Side-chain swaps in a nanobody against an anti-sigma factor

The target was an anti-sigma factor from Pseudomonadota, possibly a single domain of it: MSKNAIALEVSQDEALVLFEWLAELDSNNSGPADGSAEQKVLWKLEGQLERLLVEPLESDYQQLVEEARRNVLATS

The starting nanobody, numbered sequentially along its chain, was: QVQLQESGGGLVQAGDSLRLSCAASGRISSIKFMGWFRQAPGKEREFVAGIFWRSGITHYADFVKGRFTISRDNVKNTVYLQMNSLKPEDTAVYYCAANGHPYGLLKPEGYDYWGQGTQVTVSS

This is the structural model for those sequences.
């Protein structure tokens, strides 16, 4: 029996902004409560982004994130 | 508040294998990525291999060419580096490193926590 899944679509810039924000939540210990359903879902998304994104490896990662933020904010 | 302890280094002959271990303790929930760096005398630390803590996705430096494999034991909070087909140019101090944020994972500056290092010497 196949599982029902919902596919969401975000741009490359949106994915990078999301990835950095999720990392900041963990770093600041300001994410959902430990053991919560919300934490489990966010970690699943983070893992998918780790699989799809190459930017975390780049030496200019911070510049790439800042550019992505500017691009996201520039869209109406 | 993360402590890293390497082990498994030693003196081996070219062509031999060696397995390094890195045990993490402390606030391990803050770790996003663990990696191995190496530093030969007179050279800068260079990235060898790394693994994302939760997803298990791995990355390797080009010079590895399939000779090394990084893996993780989630129960023991330990990362391993299996090094096969060792060459004299692999001689270096191998350091375990971990970061929680920010990313920049191919450079030493991207890592918050470091082990003491373990010497690997490969004689011809």
């Amino acid at each position: 029996m196949s599982k029902n899944a919902i596919a969401l679509e975000v741009s490359q810039d949106e994915a990078l902004v999301l990835f950095e924000w999720l990392a900041e939540l963990d770093s600041n210990n300001s994410g959902p409560a430990d053991g919560s359903a919300e934490q489990k879902v966010l970690w699943k998304l983070e893992g998918q982004l780790e699989r799809l994104l190459v930017e975390p490896l780049e030496s200019d990662y911070q510049q790439l994130v800042e550019e992505a933020r500017r691009n996201v904010l520039a869209t109406s | 508040q993360v402590q890293l302890q390497e082990s498994g280094g030693g003196l081996v002959q070219a062509g031999d294998s060696l397995r390094l271990s890195c045990a993490a303790s402390g606030r391990i929930s803050s770790i996003k990525f663990m990696g191995w760096f190496r530093q030969a005398p007179g050279k800068e630390r260079e990235f060898v291999a790394g693994i994302f803590w939760r997803s298990g996705i791995t990355h390797y430096a080009d010079f590895v060419k399939g000779r090394f494999t990084i893996s993780r034991d989630n129960v023991k909070n330990t990362v391993y580096l299996q090094m096969n087909s060792l060459k004299p140019e692999d001689t270096a101090v191998y350091y375990c490193a971990a970061n929680g944020h920010p990313y920049g994972l191919l450079k030493p500056e991207g890592y918050d926590y470091w082990g003491q290092g373990t010497q690997v010497t490969v004689s011809s």

Nothing was measured in a lab; all structures and binding effects are computed predictions.

Round 1 tried p.Phe52Ser in the nanobody's CDR2, and predicted affinity decreased sharply. Phe52 had rested against Glu50 on a target helix, whereas the serine variant could not be placed reliably on the target. A small, polar side chain probably could not replace the broad surface of the ring.

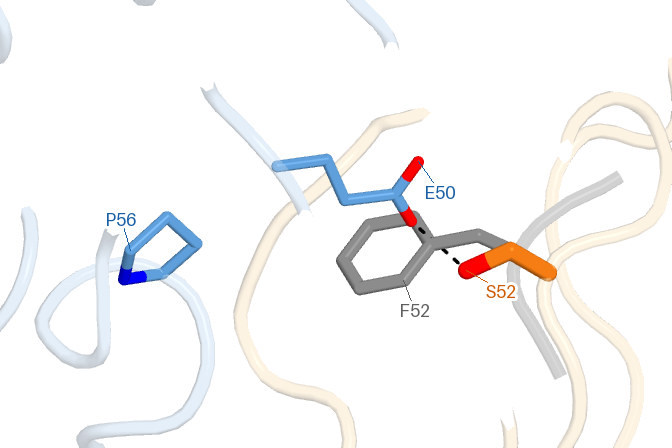
The p.Phe52Ser swap near target Glu50 and Pro56, with the old side chain gray, the new one orange and target residues blue. Dashes in these pictures mark polar contacts in a single prediction; only those that persist from model to model count as bonds in the text.

In round 2, p.Arg54Gln in CDR2 left predicted affinity about unchanged. Arg54 had formed salt bridges with target Asp26 and Glu46 and leaned on Trp43. Neutral glutamine gave up the bridges but packed against target Trp43 and Glu50. Meanwhile, nanobody Arg27 gained hydrogen bonds to the target backbone at Asp26 and Ser27, and nanobody Phe52 reached target Pro56, perhaps compensating. The baseline, the best design so far, kept its arginine.

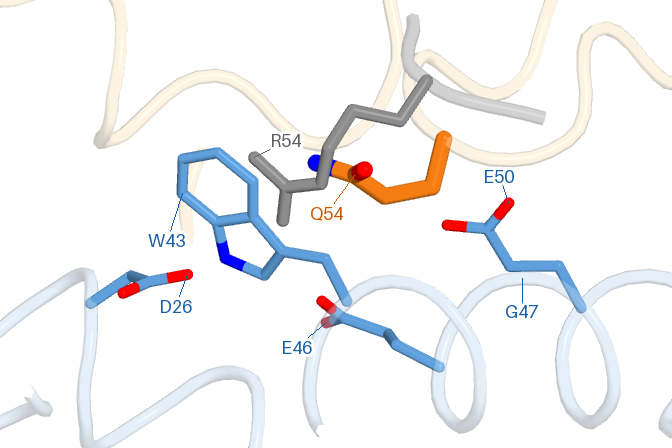
The p.Arg54Gln swap with target Asp26, Trp43, Glu46 and Glu50.

Round 3 paired p.Ser55Gly in CDR2 with p.Leu106Gly in CDR3, and the predicted effect was negative. Ser55 had hydrogen-bonded to target Glu50, and Leu106 had nestled against target Leu57. Glycine has no side chain for either job and can loosen a loop. No dependable binding arrangement emerged, and either swap could have been responsible.

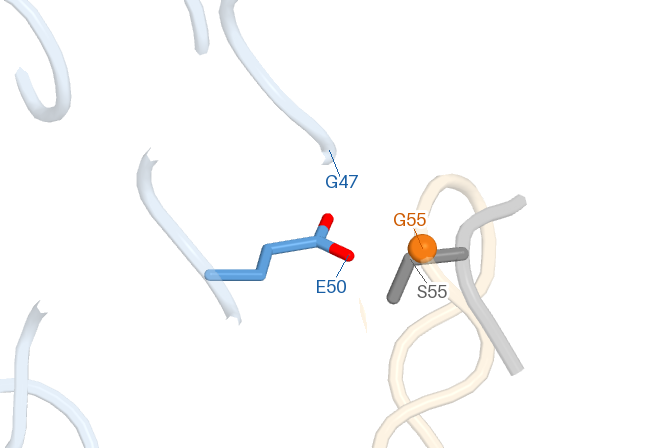
The p.Ser55Gly swap beside target Gly47 and Glu50.

Round 4 combined p.Phe52Arg, p.Arg54His and, in CDR3, p.Tyr103Val, and scored far below the baseline. The original residues had covered target Glu50, the acidic Asp26 and Glu46, and Tyr61, respectively. The variant's position on the target was uncertain. Offering arginine to a glutamate looks sensible, but here it came with the loss of two large rings.

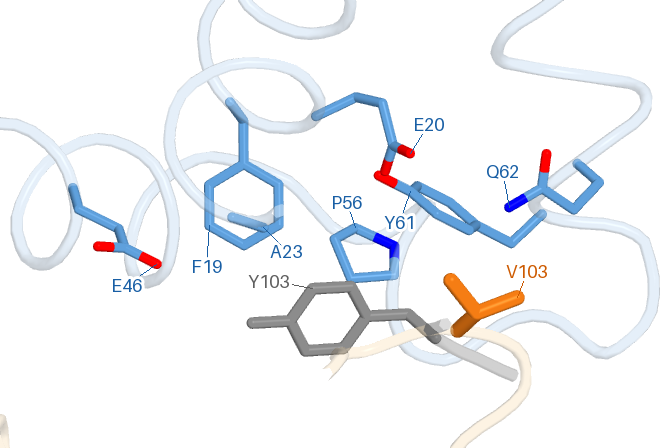
The p.Tyr103Val swap with target residues including Phe19, Tyr61 and Gln62.

For round 5, the swaps were p.Arg27Lys in CDR1, p.Phe52His and p.Ser55Asn; predicted affinity decreased steeply. Nanobody Arg27 had only grazed target Asp26 and Asn29, while Phe52 and Ser55 both engaged target Glu50. The new complex was too uncertain to interpret, though disturbing two neighbors of that glutamate seemed a likelier cause than the conservative CDR1 change.

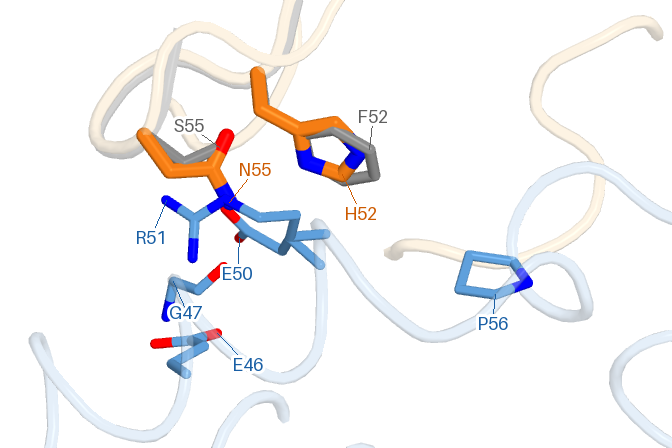
The p.Ser55Asn and p.Phe52His swaps, laid onto the earlier design's pose, near target Glu50, Arg51 and Pro56.

Round 6 tested p.Lys107Tyr in CDR3, and the predicted effect was positive. Like the lysine, tyrosine lay against Ser59 in a target loop. The new contacts appeared next door, where nanobody Leu105 and Leu106 each formed a backbone-to-backbone hydrogen bond with target Leu57. The ring may have helped this stretch of CDR3 settle against the target's main chain. This design became the baseline.

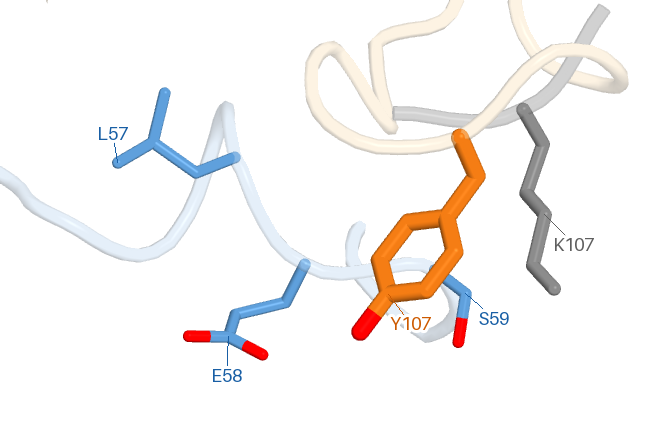
The p.Lys107Tyr swap alongside target Leu57, Glu58 and Ser59.

With p.Pro102Asn and p.Leu105Trp, both in CDR3, round 7 scored below the new baseline. Pro102 had made no lasting contact, and asparagine reached target Phe19. Tryptophan still packed on target Pro56 and Leu57, but kept only the Leu57 member of the leucine's two backbone hydrogen bonds. Nanobody Lys32 also stopped packing on target Asp26, and His101 on target Ala23. The bulkier ring or the loss of proline's rigidity may have displaced the loop.

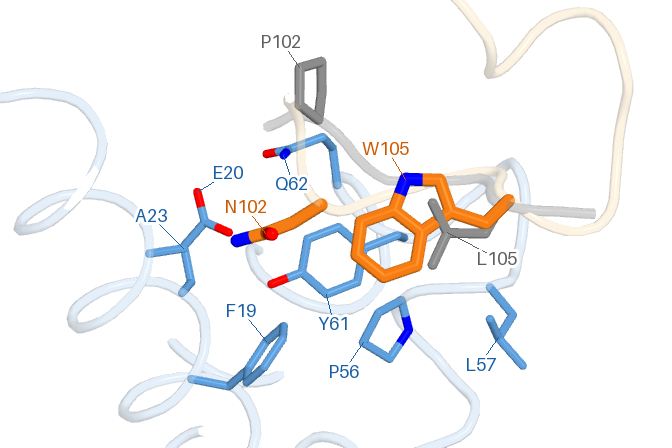
The p.Leu105Trp and p.Pro102Asn swaps with target Phe19, Pro56, Leu57 and Tyr61.

Round 8 brought together p.Phe52Val, p.Arg54Asn and p.Tyr103Gly, with a strongly negative predicted effect. All three shortened side chains that had reached the target, at Glu50, the Asp26 and Glu46 pair, and Tyr61. No convincing complex was found, plausibly because so much contact surface vanished at once.

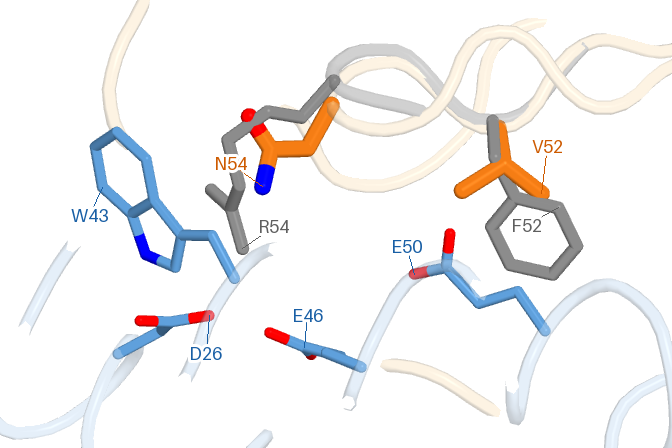
The p.Arg54Asn and p.Phe52Val swaps, laid onto the earlier design's pose, near target Asp26, Trp43, Glu46 and Glu50.

In round 9, p.Arg54Met with p.His101Glu in CDR3 scored far below the baseline. His101 had hydrogen-bonded to target Glu20 and touched Ala23. The variant had no trustworthy placement. Together, the swaps removed a positive charge and added a negative one opposite an acidic surface, so repulsion was a reasonable suspect. Losing the Arg54 salt bridges alone had been tolerated in round 2.

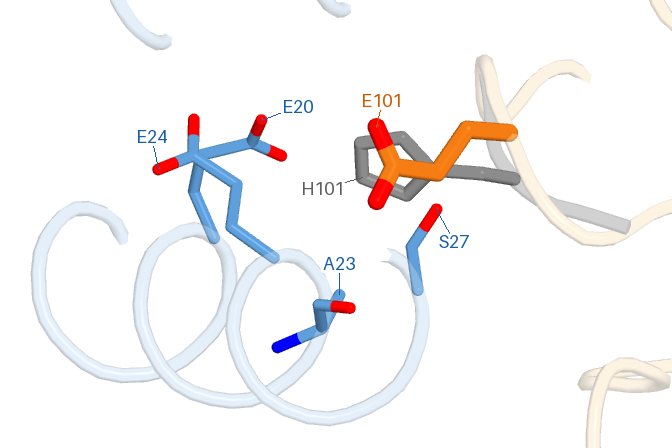
The p.His101Glu swap facing target Glu20, Ala23, Glu24 and Ser27.

Round 10 made one CDR2 swap, p.Ile57Glu, and predicted affinity decreased. Both side chains packed against target Arg51, but the glutamate formed no salt bridge with it. The unchanged contact did not explain the drop, though it showed that neighboring opposite charges need not pair.

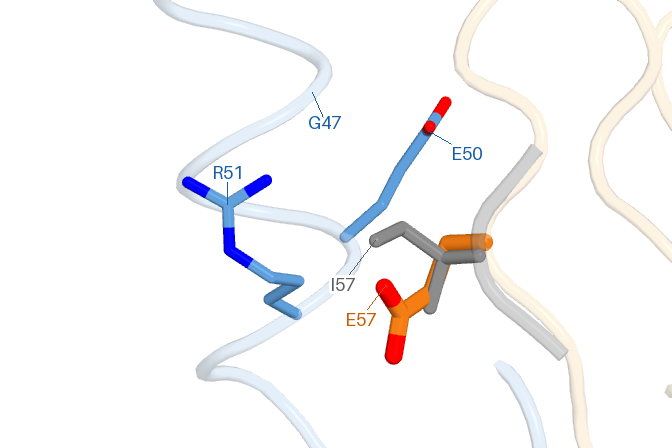
The p.Ile57Glu swap near target Gly47, Glu50 and Arg51.

Round 11 joined p.Phe52His to p.Leu106Phe, and the predicted effect was heavily negative. Phe52 had covered target Glu50, while Leu106 had met target Leu57 through both side chain and backbone. How the variant would sit was unresolved. Every design lacking Phe52 had now fared badly, suggesting that even histidine's smaller, more polar ring was a poor substitute, although the second swap may have contributed.

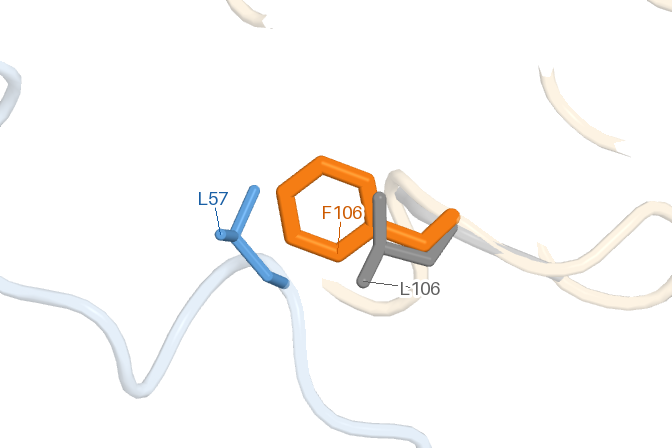
The p.Leu106Phe swap, laid onto the earlier design's pose, beside target Leu57.

Round 12 combined p.Ile57Glu, p.Pro102Tyr and p.Tyr103Phe, and predicted affinity increased. Where proline had offered no stable contact, Tyr102 packed against target Phe19, Ala23, Glu46, Glu50, Pro56 and Tyr61 and hydrogen-bonded to both glutamates. Tyrosine suits such a mixed site, with a ring for the nonpolar surfaces and a hydroxyl for the acids. Nanobody Phe103 kept target Tyr61 and added Gln62, while Glu57 stayed on target Arg51.

The nanobody also shifted. Its Ser29, Lys32 and Phe52 gained packing on target Trp43, Glu46 and Pro56, respectively, while its His101 left target Ala23 and its Gly104 and Leu105 lost their backbone bonds to target Pro56. Tyr102 looked like the main contributor, particularly as p.Ile57Glu alone had been unfavorable, but it was not isolated. All three swaps entered the baseline.

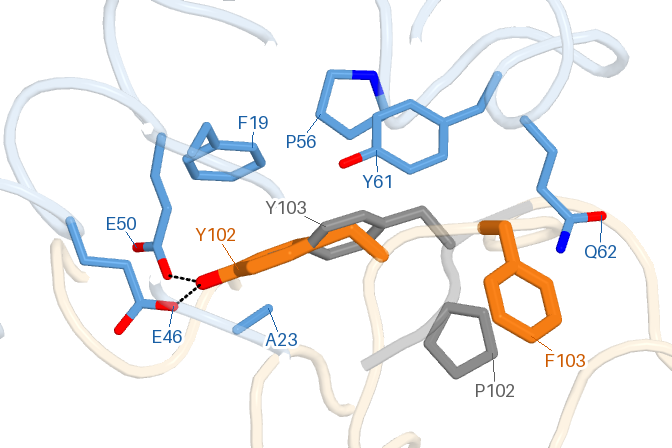
The p.Pro102Tyr and p.Tyr103Phe swaps, with the old binder laid onto the new pose, among target Phe19, Glu46, Glu50, Tyr61 and Gln62.

In round 13, p.Phe103Tyr with p.Tyr107Arg scored about level with the baseline. Either ring at position 103 packed on target Tyr61 and Gln62, so the hydroxyl seemed to matter little. Arg107 lost the tyrosine's hold on target Ser59 with no evident net cost, suggesting that this contact was dispensable in the shifted arrangement. Neither swap was kept.

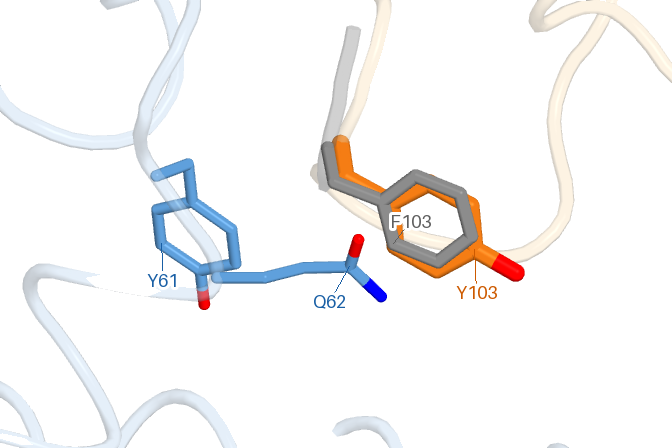
The p.Phe103Tyr swap against target Tyr61 and Gln62.

Round 14 tried p.Glu57Met, p.Tyr102Phe and p.Leu106Ile, and predicted affinity decreased markedly. Phe102 lost the tyrosine's whole network and merely brushed target Gln62, while Met57 scarcely reached target Arg51. Nanobody Lys32 lost its salt bridge to target Glu46, and Ser29 left target Trp43. Closer packing of Ile106 and Leu105 on target Leu57 and a restored backbone bond to Pro56 did not compensate. The missing hydroxyl was a plausible cause, since phenylalanine cannot donate a hydrogen bond to glutamate.

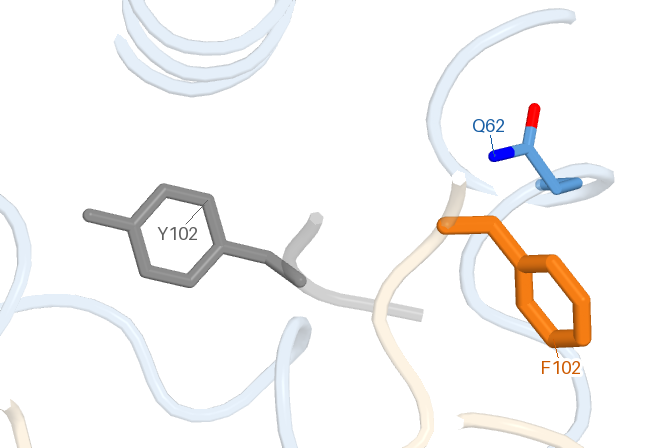
The p.Tyr102Phe swap, with the old binder laid onto the new pose, near target Gln62.

Round 15, carrying p.Trp53His in CDR2, p.Tyr102Phe and p.Leu106Trp, scored far below the baseline. Of the tyrosine's target partners, Phe102 retained only Tyr61. His53 lost the tryptophan's faint contact with target Glu50, and nanobody Ser29, Lys32 and Phe52 gave up the packing gained in round 12. Trp106 and Leu105 did settle on target Leu57, and the backbone bonds to target Pro56 returned. A second large drop with different companion swaps strengthened the inference that the hydroxyl anchored Tyr102.

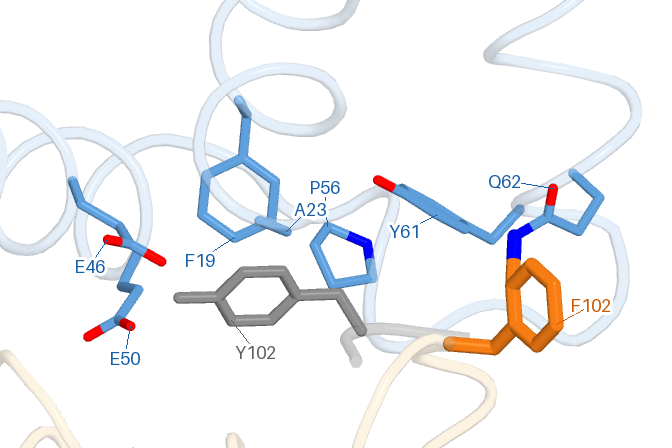
The p.Tyr102Phe swap amid target Phe19, Glu46, Glu50 and Tyr61.

Round 16 introduced p.Ser29Thr in CDR1, and the predicted effect was essentially neutral. Both small hydroxyl side chains lay against target Trp43, and the extra methyl group apparently added little. The baseline kept serine.

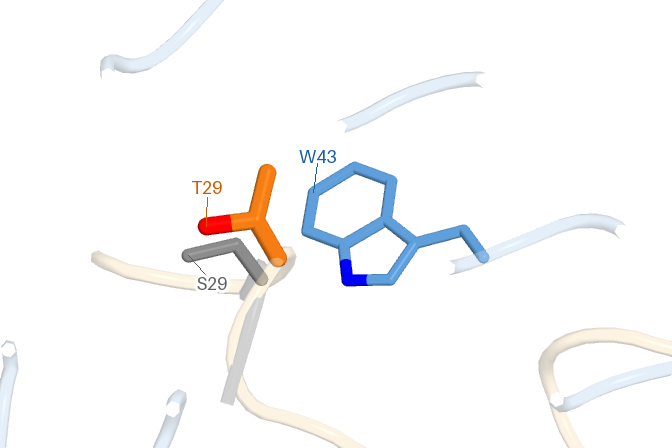
The p.Ser29Thr swap next to target Trp43.

In round 17, p.Leu106Val decreased predicted affinity. Leucine and valine both made only glancing contact with target Leu57, so the contacts offered no explanation. Valine is shorter and branches closer to the backbone, which might have altered the loop's shape.

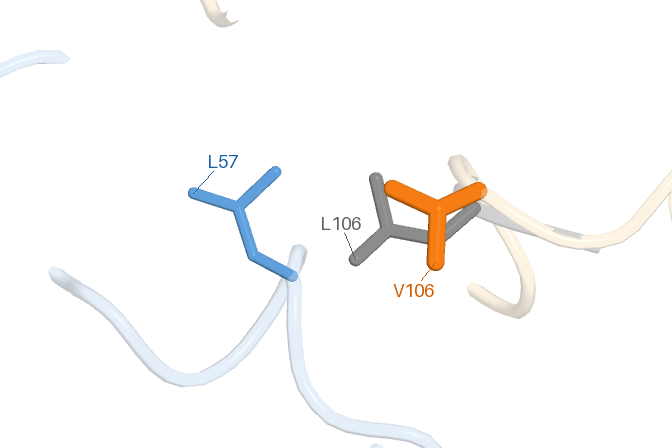
The p.Leu106Val swap near target Leu57.

Round 18 changed adjacent CDR3 residues, p.Asn99Gly and p.Gly100Leu, and scored above the baseline. Neither residue at position 99 held on to the target, and Leu100 traded the glycine's backbone hydrogen bond to target Ser27 for a slight touch. Farther along, nanobody Gly104 and Leu105 regained their backbone bonds to target Pro56, and Leu105 packed on target Leu57. Nanobody Ser29 left target Trp43, and Lys32 lost packing on target Asp26 and Glu46 but kept its salt bridges.

Moving the flexible glycine may have reshaped CDR3 so that the Pro56 bonds and the Tyr102 network could coexist, whereas rounds 14 and 15 had recovered one only while losing the other. Both swaps were carried forward.

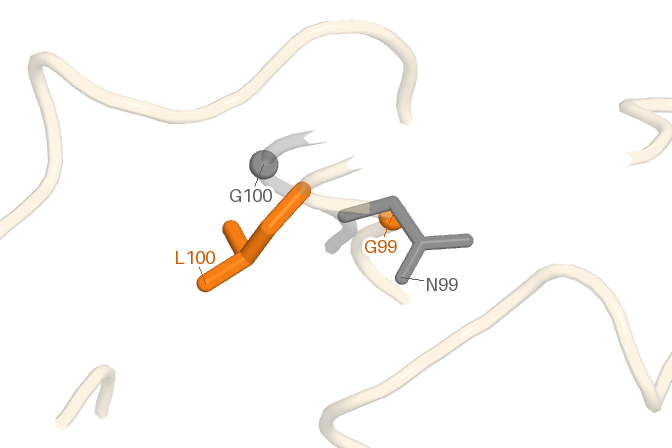
The p.Gly100Leu and p.Asn99Gly swaps, with no target residue close enough to be drawn.

Round 19 tested p.Trp53Arg, p.Leu105Trp and p.Tyr107His, and the predicted effect was strongly negative. Trp53 had skimmed target Glu50, Leu105 had engaged target Pro56 and Leu57, and Tyr107 had lain across target Glu58 and Ser59. The variant found no well-defined position. Tryptophan at 105 had also featured in the round 7 decline, hinting that it was too bulky, but it was never tested alone.

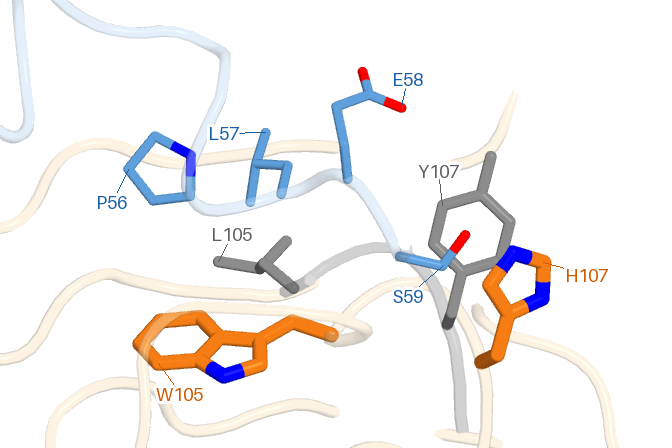
The p.Leu105Trp and p.Tyr107His swaps along target Pro56, Leu57, Glu58 and Ser59.

The best design overall came from round 18. It scored far above the starting nanobody, had a confidently predicted interface, and carried p.Ile57Glu, p.Asn99Gly, p.Gly100Leu, p.Pro102Tyr, p.Tyr103Phe and p.Lys107Tyr.

Its sequence was: QVQLQESGGGLVQAGDSLRLSCAASGRISSIKFMGWFRQAPGKEREFVAGIFWRSGETHYADFVKGRFTISRDNVKNTVYLQMNSLKPEDTAVYYCAAGLHYFGLLYPEGYDYWGQGTQVTVSS

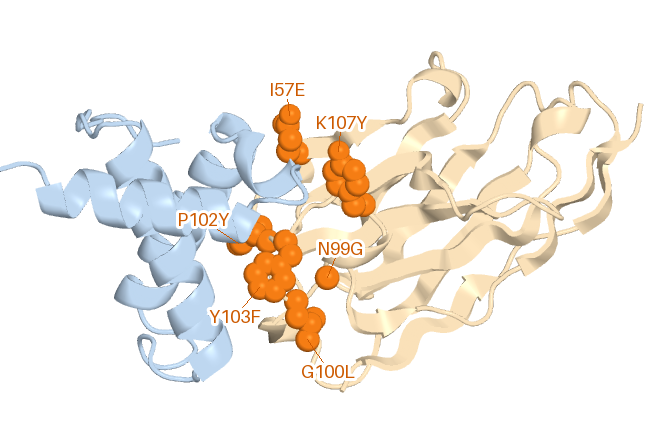
The whole final complex, with the target pale blue, the nanobody pale orange and side chains that differ from the start as orange spheres.

For this target, the predictions favored a tyrosine at nanobody position 102, its ring among target Phe19, Ala23, Pro56 and Tyr61 and its hydroxyl toward Glu46 and Glu50. They favored phenylalanine at 52 over target Glu50, Pro56 and Leu57, with a small hydrogen-bonding serine at 55, and either phenylalanine or tyrosine at 103 against target Tyr61 and Gln62. Nanobody Lys32 and Arg54 matched the acidic target Asp26 and Glu46, although glutamine was tolerated at 54.

The predictions also favored a CDR3 whose residues 104 to 106 paired with the target backbone at Pro56 and Leu57, with leucines at 105 and 106 and tyrosine, rather than the original lysine, at 107. They argued against replacing Phe52, shortening Leu106 or counting on a glutamate at 57 to pair with target Arg51. With less certainty, because the swaps came in groups, they disfavored removing the Tyr102 hydroxyl, placing tryptophan at 105 and adding negative charge opposite the target's acidic helix.